# Mutations in a minibinder against a D5 family nucleoside triphosphatase

The target was a D5 family nucleoside triphosphatase from Enterobacterales.

Target sequence: MRWWQRLPVIIRHLLTRFVKQDEVKQLLREQQRSDEAMEVKRGTDPIIDLCAALFFMDEAKGLMMGGGHYSALEPRKYLYHLYLAFAEYHGIKPLAVTNFGKAITAAAREYGQEYLTRTIKGRRQTNVGISELADEFMPRAYGSEQPRDEQ

Starting binder: PPGLSLEEIVAQAKQEFRAILKEVKEEFKEWWREEHPGSSEMEMHREQNLIIAPMTLQFRLILKQVLQ

The two are predicted to dock like this:
């Protein structure tokens, strides 16, 4: 049997597993941070991987987008600076901010999410927040459990 | 159905996975509101991501392994 003949069976097994709610909740709690996350970034869009460390709200009340002109990197305040920190941690050449905005729109859909923005006095605010999964790639300012600026 | 190409099988799997994500998101939202009345929308979305992200990463890993 050739391997591609097994593809529908494997995917069906995975989907059956996720449809059973009690099993899904238990499996996710048992499957914590895993080495498989390091495998996902090979041959995939790195911004899809970034989205695993983000959450998306129903309104654009999250991080400001920011840009490439800054005096100091503020990854917990500006979404683009968060992306630059991620890119440096993984050794990836970052996209320019305009191309990043397009890429994150498509990447959010892989997580069943919508990327939203609004303009406030010429500045762009996103619907994006930071989950604790981002702690792995955050710079030295990381370590506070209660970033007051985000609440 | 017989005769699906590899690309069509992958597209169907992604579509089914997104349907599963939608169901999980709605059930989490209902559970969260019962267990944490008065909590913020931000905290709900943050906690929901702790479920959604591992599912999505695992699905992508499985697809990658099967395609390679």
């Amino acid at each position: 049997m050739r391997w591609w003949q097994r593809l529908p069976v494997i995917i069906r097994h995975l989907l059956t597993r996720f449809v059973k709610q009690d099993e899904v909740k238990q499996l996710l709690r048992e499957q914590q941070r895993s080495d498989e996350a390091m495998e996902v970034k090979r041959g995939t869009d790195p911004i899809i991987d970034l989205c695993a460390a983000l959450f998306f709200m129903d309104e654009a009340k999250g991080l400001m987008m920011g840009g490439g002109h800054y005096s100091a990197l503020e990854p917990r305040k500006y979404l683009y600076h968060l992306y630059l920190a991620f890119a440096e941690y993984h050794g990836i050449k970052p996209l320019a901010v305009t191309n990043f905005g397009k890429a994150i729109t498509a990447a959010a859909r892989e997580y069943g999410q919508e990327y939203l923005t609004r303009t406030i006095k010429g500045r762009r605010q996103t619907n994006v927040g930071i989950s604790e999964l981002a702690d792995e790639f955050m710079p030295r300012a990381y370590g506070s459990e209660q970033p007051r600026d985000e609440q | 159905p017989p005769g699906l190409s590899l690309e069509e099988i992958v597209a169907q799997a992604k579509q089914e996975f997104r349907a599963i994500l939608k169901e999980v998101k709605e059930e989490f939202k209902e559970w969260w509101r019962e267990e944490h009345p008065g909590s913020s929308e931000m905290e709900m979305h943050r906690e929901q991501n702790l479920i959604i992200a591992p599912m999505t990463l695992q699905f992508r890993l499985i697809l990658k392994q099967v395609l390679q």

All structures and changes in binding were computed, not determined by experiment.

## E27->L, R46->W and K64->W

Combining E27->L, R46->W and K64->W sharply decreased predicted affinity relative to the starting design, which remained the baseline. Binder R46 had rested against target F55, K64 had grazed target G43, and E27 had no stable partner. With these charges replaced by hydrophobic groups, the binder could not be placed reliably.

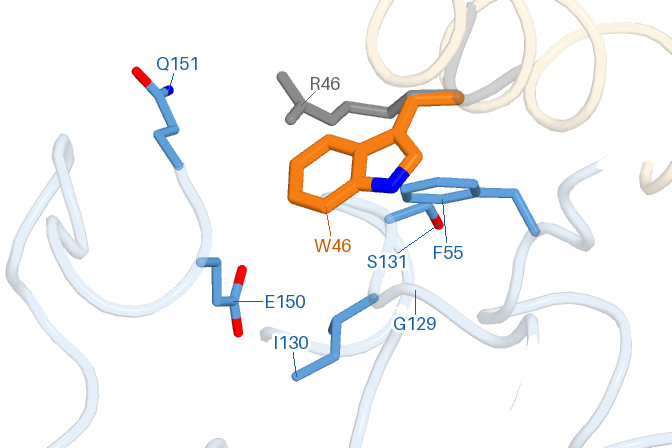
R46->W is overlaid on the baseline pose near target F55 and S131, with the old side chain gray, the new one orange and target residues blue. Dashes in these pictures mark polar contacts in a single prediction; the description keeps to bonds found in a majority of the models.

## I20->E, L21->Y and L63->K

The mutant carrying I20->E, L21->Y and L63->K scored far below the baseline. Of these binder residues, only L21 had a steady contact, with target Y111. The new binding mode was uncertain, although crowding by the larger tyrosine or charges at formerly hydrophobic sites could have contributed.

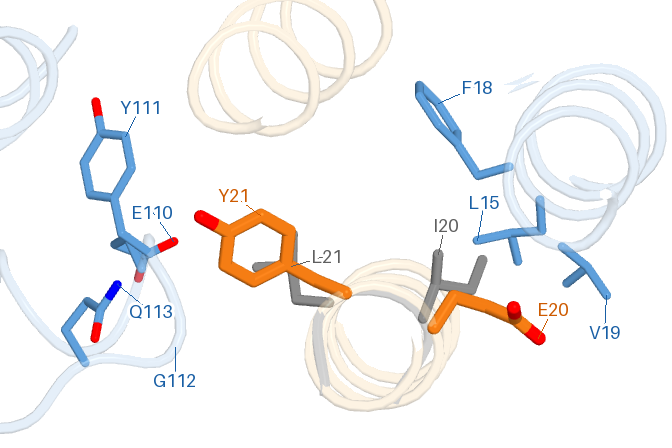
L21->Y and I20->E are overlaid on the baseline pose near target F18 and Y111.

## L50->V, F59->L and K64->I

Predicted affinity was much lower with L50->V, F59->L and K64->I. Binder F59 and K64 had only brushed target L14 and G43, respectively, and L50 had no consistent contact. No dependable complex emerged, and such sparse contacts did not explain the loss.

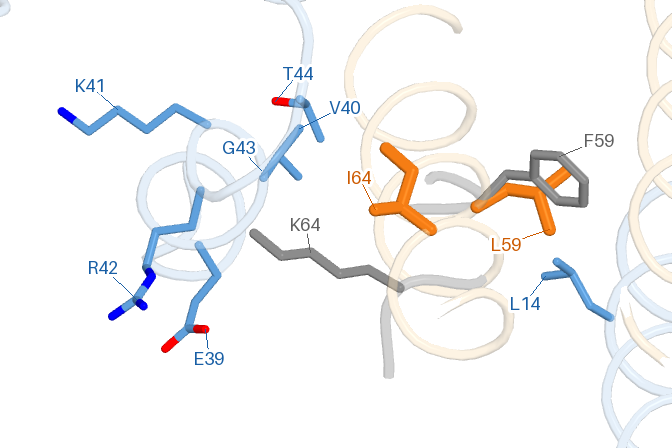
K64->I and F59->L are superimposed on the baseline pose near target G43 and L14.

## F17->M, R46->L and Q48->R

Together, F17->M, R46->L and Q48->R underperformed the baseline in silico. Binder R46 had lain against target F55, F17 had skimmed target E110, and Q48 had no regular partner. The mutant's placement was unresolved, and although it again put a hydrophobic residue at position 46, no single mutation could be blamed.

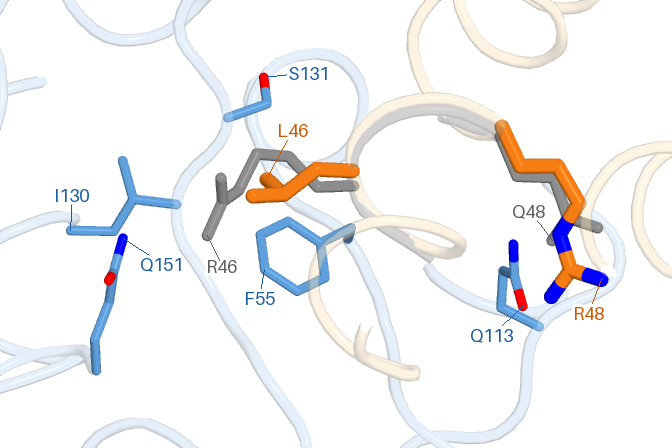
R46->L and Q48->R are overlaid on the baseline pose near target F55 and Q113.

## K25->Q

K25->Q increased predicted affinity and became the baseline. In the binder's first helix, lysine had hydrogen-bonded to target Q113 and the G112 backbone. Glutamine kept both bonds in a shifted pose, though it no longer packed against Q113. A shorter, neutral amide apparently suited this polar site better.

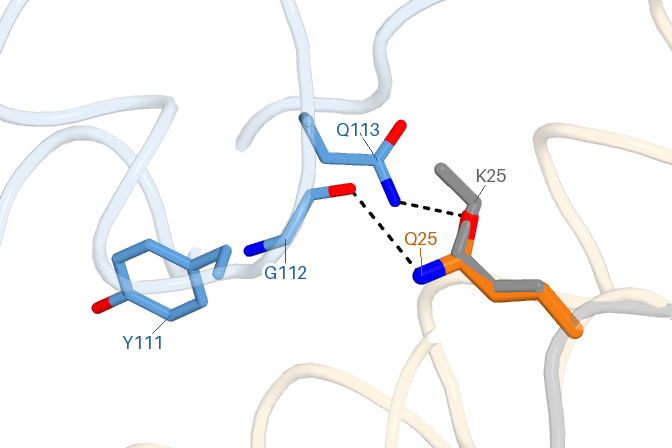
K25->Q is shown with target Y111, G112 and Q113, with the old binder overlaid on the new pose.

## Q12->L, M42->E and I62->E

Adding Q12->L, M42->E and I62->E gave higher predicted affinity, and all three were carried forward. The pose shifted, and binder L12 made a hydrophobic contact with target F18 that glutamine had lacked. Binder E42 lay against target F55 and M57 as methionine had, while E62 came just within reach of target I11 and L15. Their contributions could not be separated.

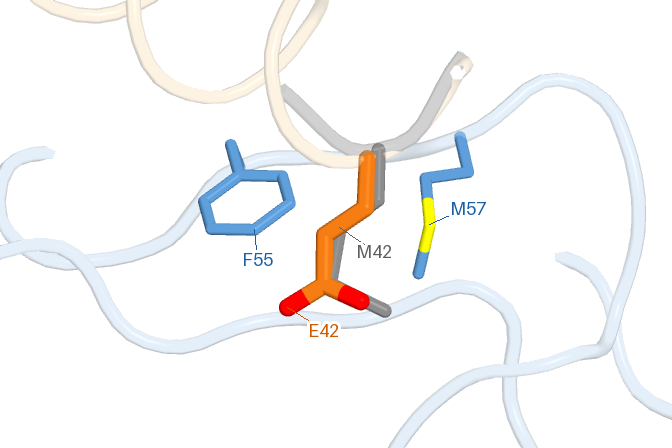
M42->E is shown beside target F55 and M57, with the old binder overlaid on the new pose.

## L21->M, L67->V and Q68->Y

Predicted affinity decreased steeply with L21->M, L67->V and Q68->Y. Binder L21 had fitted against target Y111 and G112, whereas methionine only grazed Y111. Binder position 67 traded hydrophobic target L28 for polar Q32, and position 68 stayed marginal. Poorer hydrophobic packing may have outweighed a new contact between binder R18 and target R109.

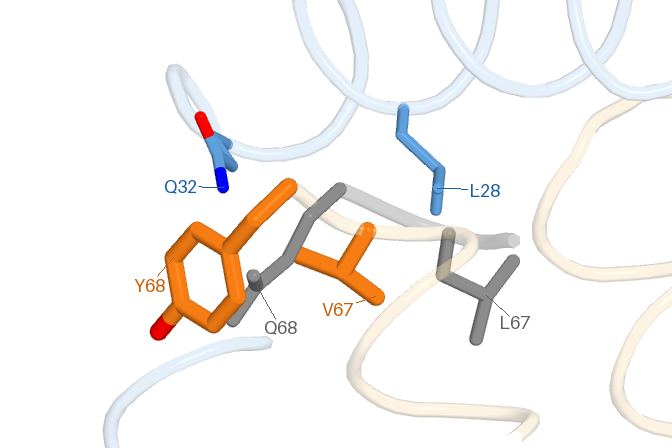
L67->V and Q68->Y are shown with target L28 and Q32.

## E42->F, L57->W and Q68->I

The combination of E42->F, L57->W and Q68->I scored far below the baseline. Binder E42 had contacted target F55 and M57, L57 had met target A52, and Q68 was peripheral. Bulky aromatic rings may have crowded the second helix against the target, but the modelled complex was too uncertain to confirm this.

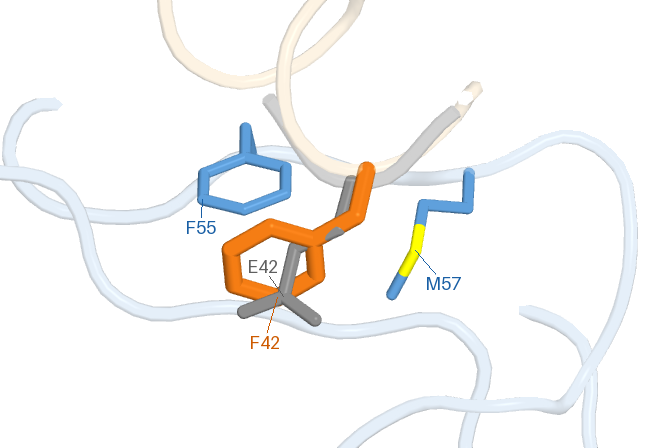
E42->F is shown with target F55 and M57.

## K14->E, R46->K and R60->P

K14->E, R46->K and R60->P left predicted affinity about unchanged and were not retained. In a shifted pose, binder E14 and K46 formed salt bridges with target R42 and E132, respectively, and K46 still met target F55. Proline, which tends to disrupt helices, removed binder R60's salt bridge with target D45 and its contact with I48. Gains and losses here and elsewhere may have cancelled.

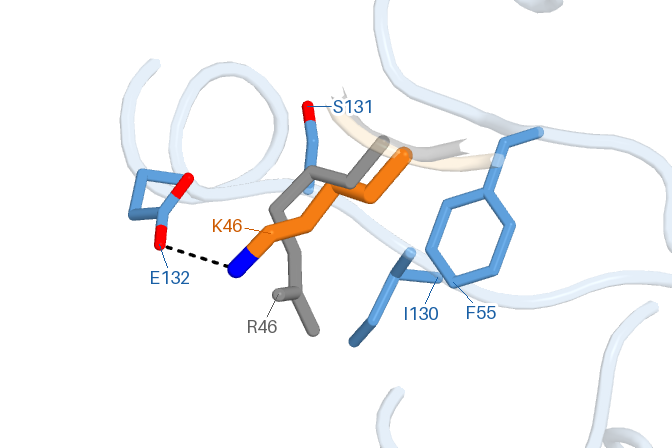
R46->K is shown with target F55, S131 and E132, with the old binder overlaid on the new pose.

## T56->V

The T56->V mutant outperformed the baseline in silico and replaced it. Both side chains, in the binder's second helix, sat against target Y111. Valine resembles threonine in shape but has a methyl in place of the hydroxyl, which probably suited the aromatic ring better. Binder Q25 also moved its hydrogen bond from the backbone of target G112 to that of Y111.

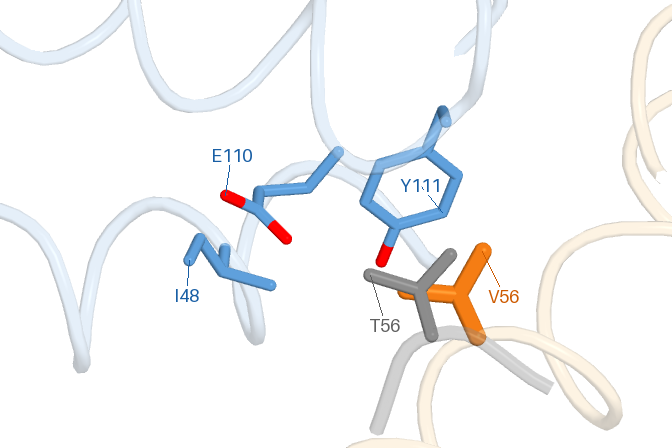
T56->V is shown with target I48, E110 and Y111.

## K29->L

Predicted affinity was lower after K29->L. The lysine, in the binder's first helix, had lightly touched target D58, while leucine found no partner. Binder E41 and H45 gained hydrogen bonds to D58, but binder R18 and Q25 lost theirs to target R109 and Q113, respectively. Those losses, or removing a positive charge near an acidic residue, may have been responsible.

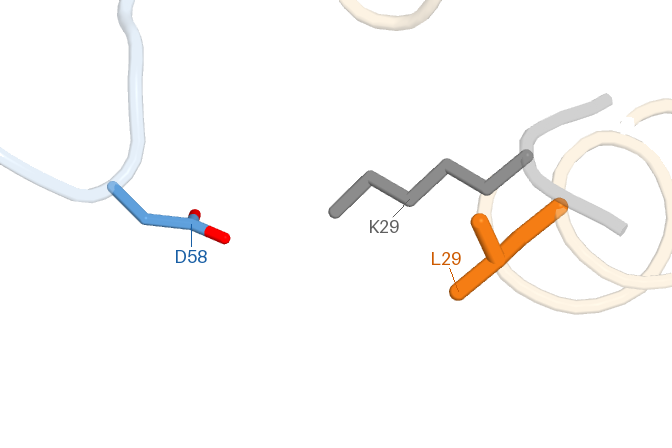
K29->L is shown near target D58.

## E27->G

E27->G scored level with the baseline and was not kept. By this stage, binder E27 formed a salt bridge with target R2 and lay against W3 and W4. Glycine gave up all of these, suggesting that they added little net benefit.

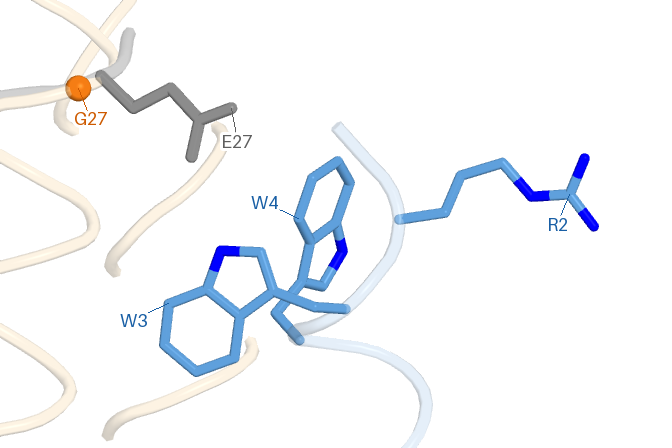
E27->G is shown with target R2, W3 and W4.

## R18->M, I52->M and M55->S

With R18->M, I52->M and M55->S, predicted affinity increased, establishing a new baseline. Binder M18 exchanged arginine's hydrogen bond to the target R109 backbone for contact with E110. Binder M52 reached target W4, where isoleucine had only brushed Y111, and S55 kept methionine's contact with target L7. Elsewhere, binder K22, V24 and L50 gained contacts with target G112, W4 and S131, respectively. Flexible methionine fits well against aromatic rings, but no mutation was tested alone.

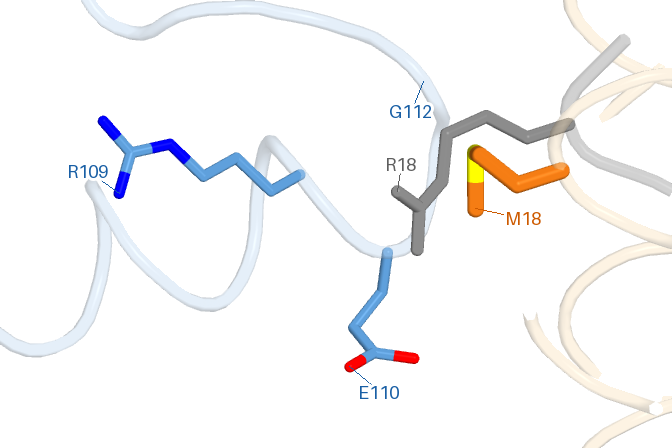
R18->M is shown with target R109, E110 and G112.

## N49->R, L50->K and S55->M

A large decrease in predicted affinity followed N49->R, L50->K and S55->M. Binder N49 had hydrogen-bonded to the backbone of target C51, A52 and L54, while L50 had rested on target S131 and L133, and S55 on target L7. No trustworthy pose was found. Since earlier baselines had accommodated M55, loss of the compact amide or the neighbouring leucine seemed the likelier cause.

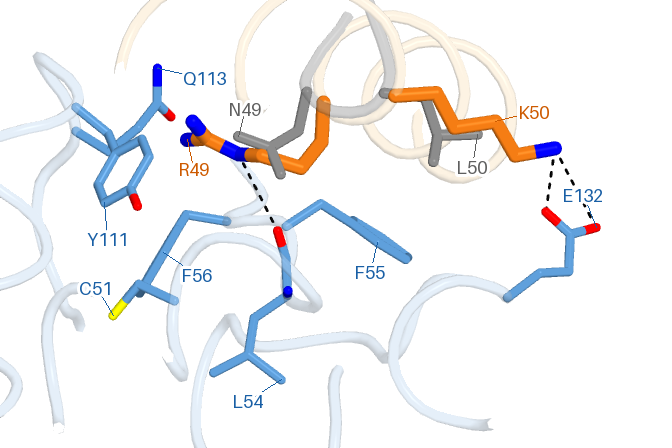
N49->R and L50->K are shown with target C51, L54, F55 and E132.

## L12->Q

The reversion L12->Q made little difference to predicted affinity, so leucine stayed. Glutamine only skimmed target F18, against which leucine had packed. This hinted that the earlier gain owed more to binder E42 or E62, although the surrounding sequence had since changed.

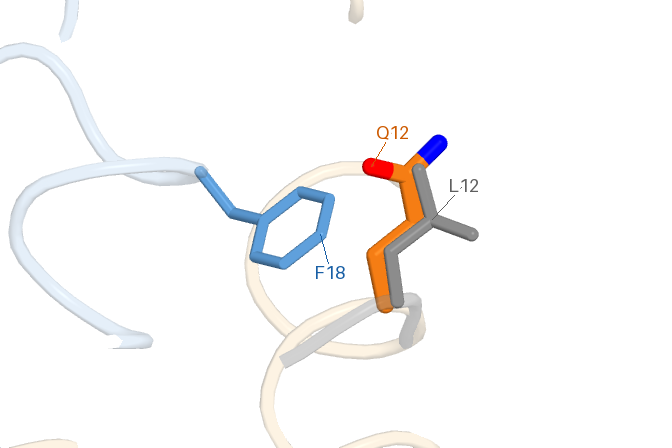
L12->Q is shown beside target F18.

## Q48->A

The Q48->A mutant scored below the baseline. Alanine removed a faint contact between the binder's second helix and target Q113. Binder A53 also lost contact with target Y111, while binder L57 gained one with target A52. These small changes did not clearly explain the decrease.

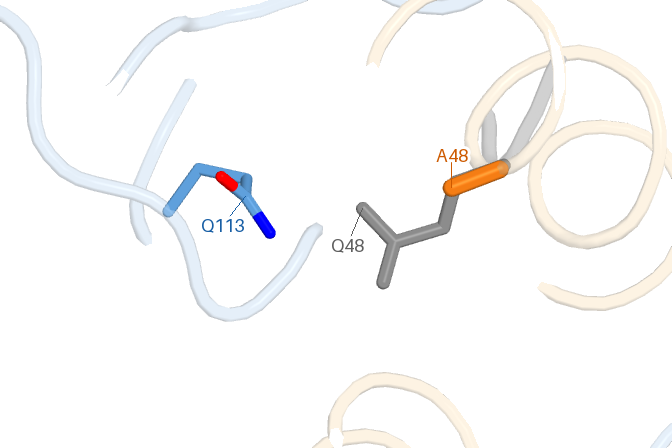
Q48->A is shown near target Q113.

## E16->F, V24->L and W31->V

Predicted affinity was essentially the same with E16->F, V24->L and W31->V, which were not adopted. Binder F16 kept glutamate's contacts with target L14 and F18 but lost its salt bridge with R17. Binder L24 reached target L7 as well as W3 and W4, V31 still met target R2 and W4, and binder I20 lost contact with target I10. These changes along the first helix may have offset one another.

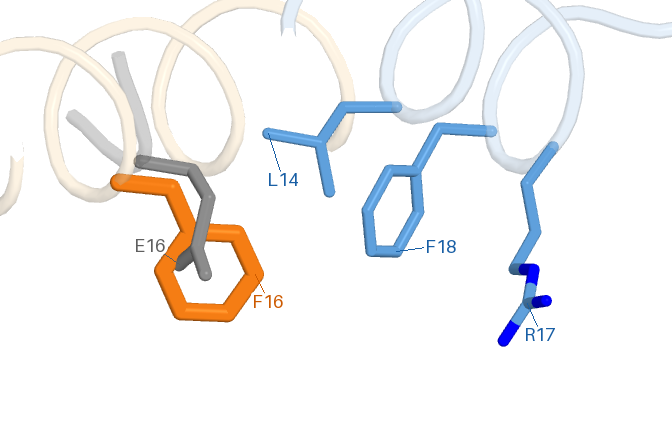
E16->F is shown with target L14, R17 and F18.

## The final design and what the predictions favored

The best design combined Q12->L, R18->M, K25->Q, M42->E, I52->M, M55->S, T56->V and I62->E. Its predicted affinity was far higher than that of the starting binder, and its interface was modelled with confidence.

Final binder: PPGLSLEEIVALAKQEFMAILKEVQEEFKEWWREEHPGSSEEEMHREQNLIMAPSVLQFRLELKQVLQ

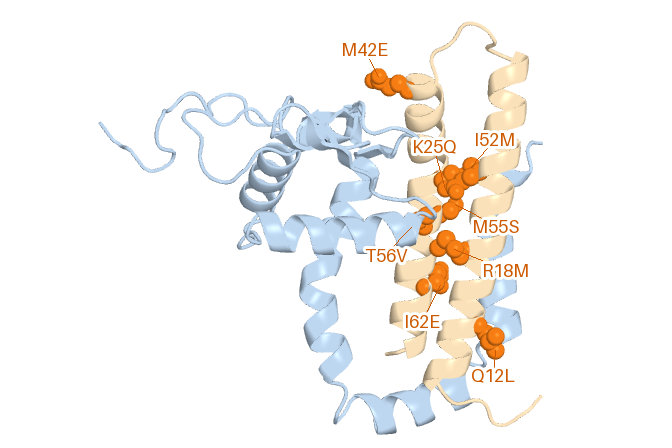
The final complex is shown with the target pale blue, the binder pale orange and side chains that differ from the start as orange spheres.

The predictions most clearly favored a neutral amide at binder position 25, bonding to target Q113 and the Y111 backbone, and a small hydrophobic residue at 56, against Y111. Each was supported by a single mutation. Evidence from combined mutations also favored leucine at binder position 21, beside the same tyrosine.

In the modelled second helix, binder E42, H45, R46 and N49 surrounded target F55, with N49 bonding to the target backbone and L50 meeting target L133. Grouped mutations pointed to keeping asparagine at 49, leucine at 50, and basic residues at 46 and 64, the latter paired with target D45. The first helix covered target W4, I10, I11 and L14 with hydrophobic binder residues F17, I20, V24 and F28, while positions 12, 16, 24, 27 and 31 tolerated the replacements tried.

The predictions disfavored K29->L and Q48->A, even though the original side chains made only faint contacts. Less directly, they argued against bulky aromatics at binder positions 21, 42 and 57, hydrophobic residues at 46 and 64, and long basic side chains at 49 and 50.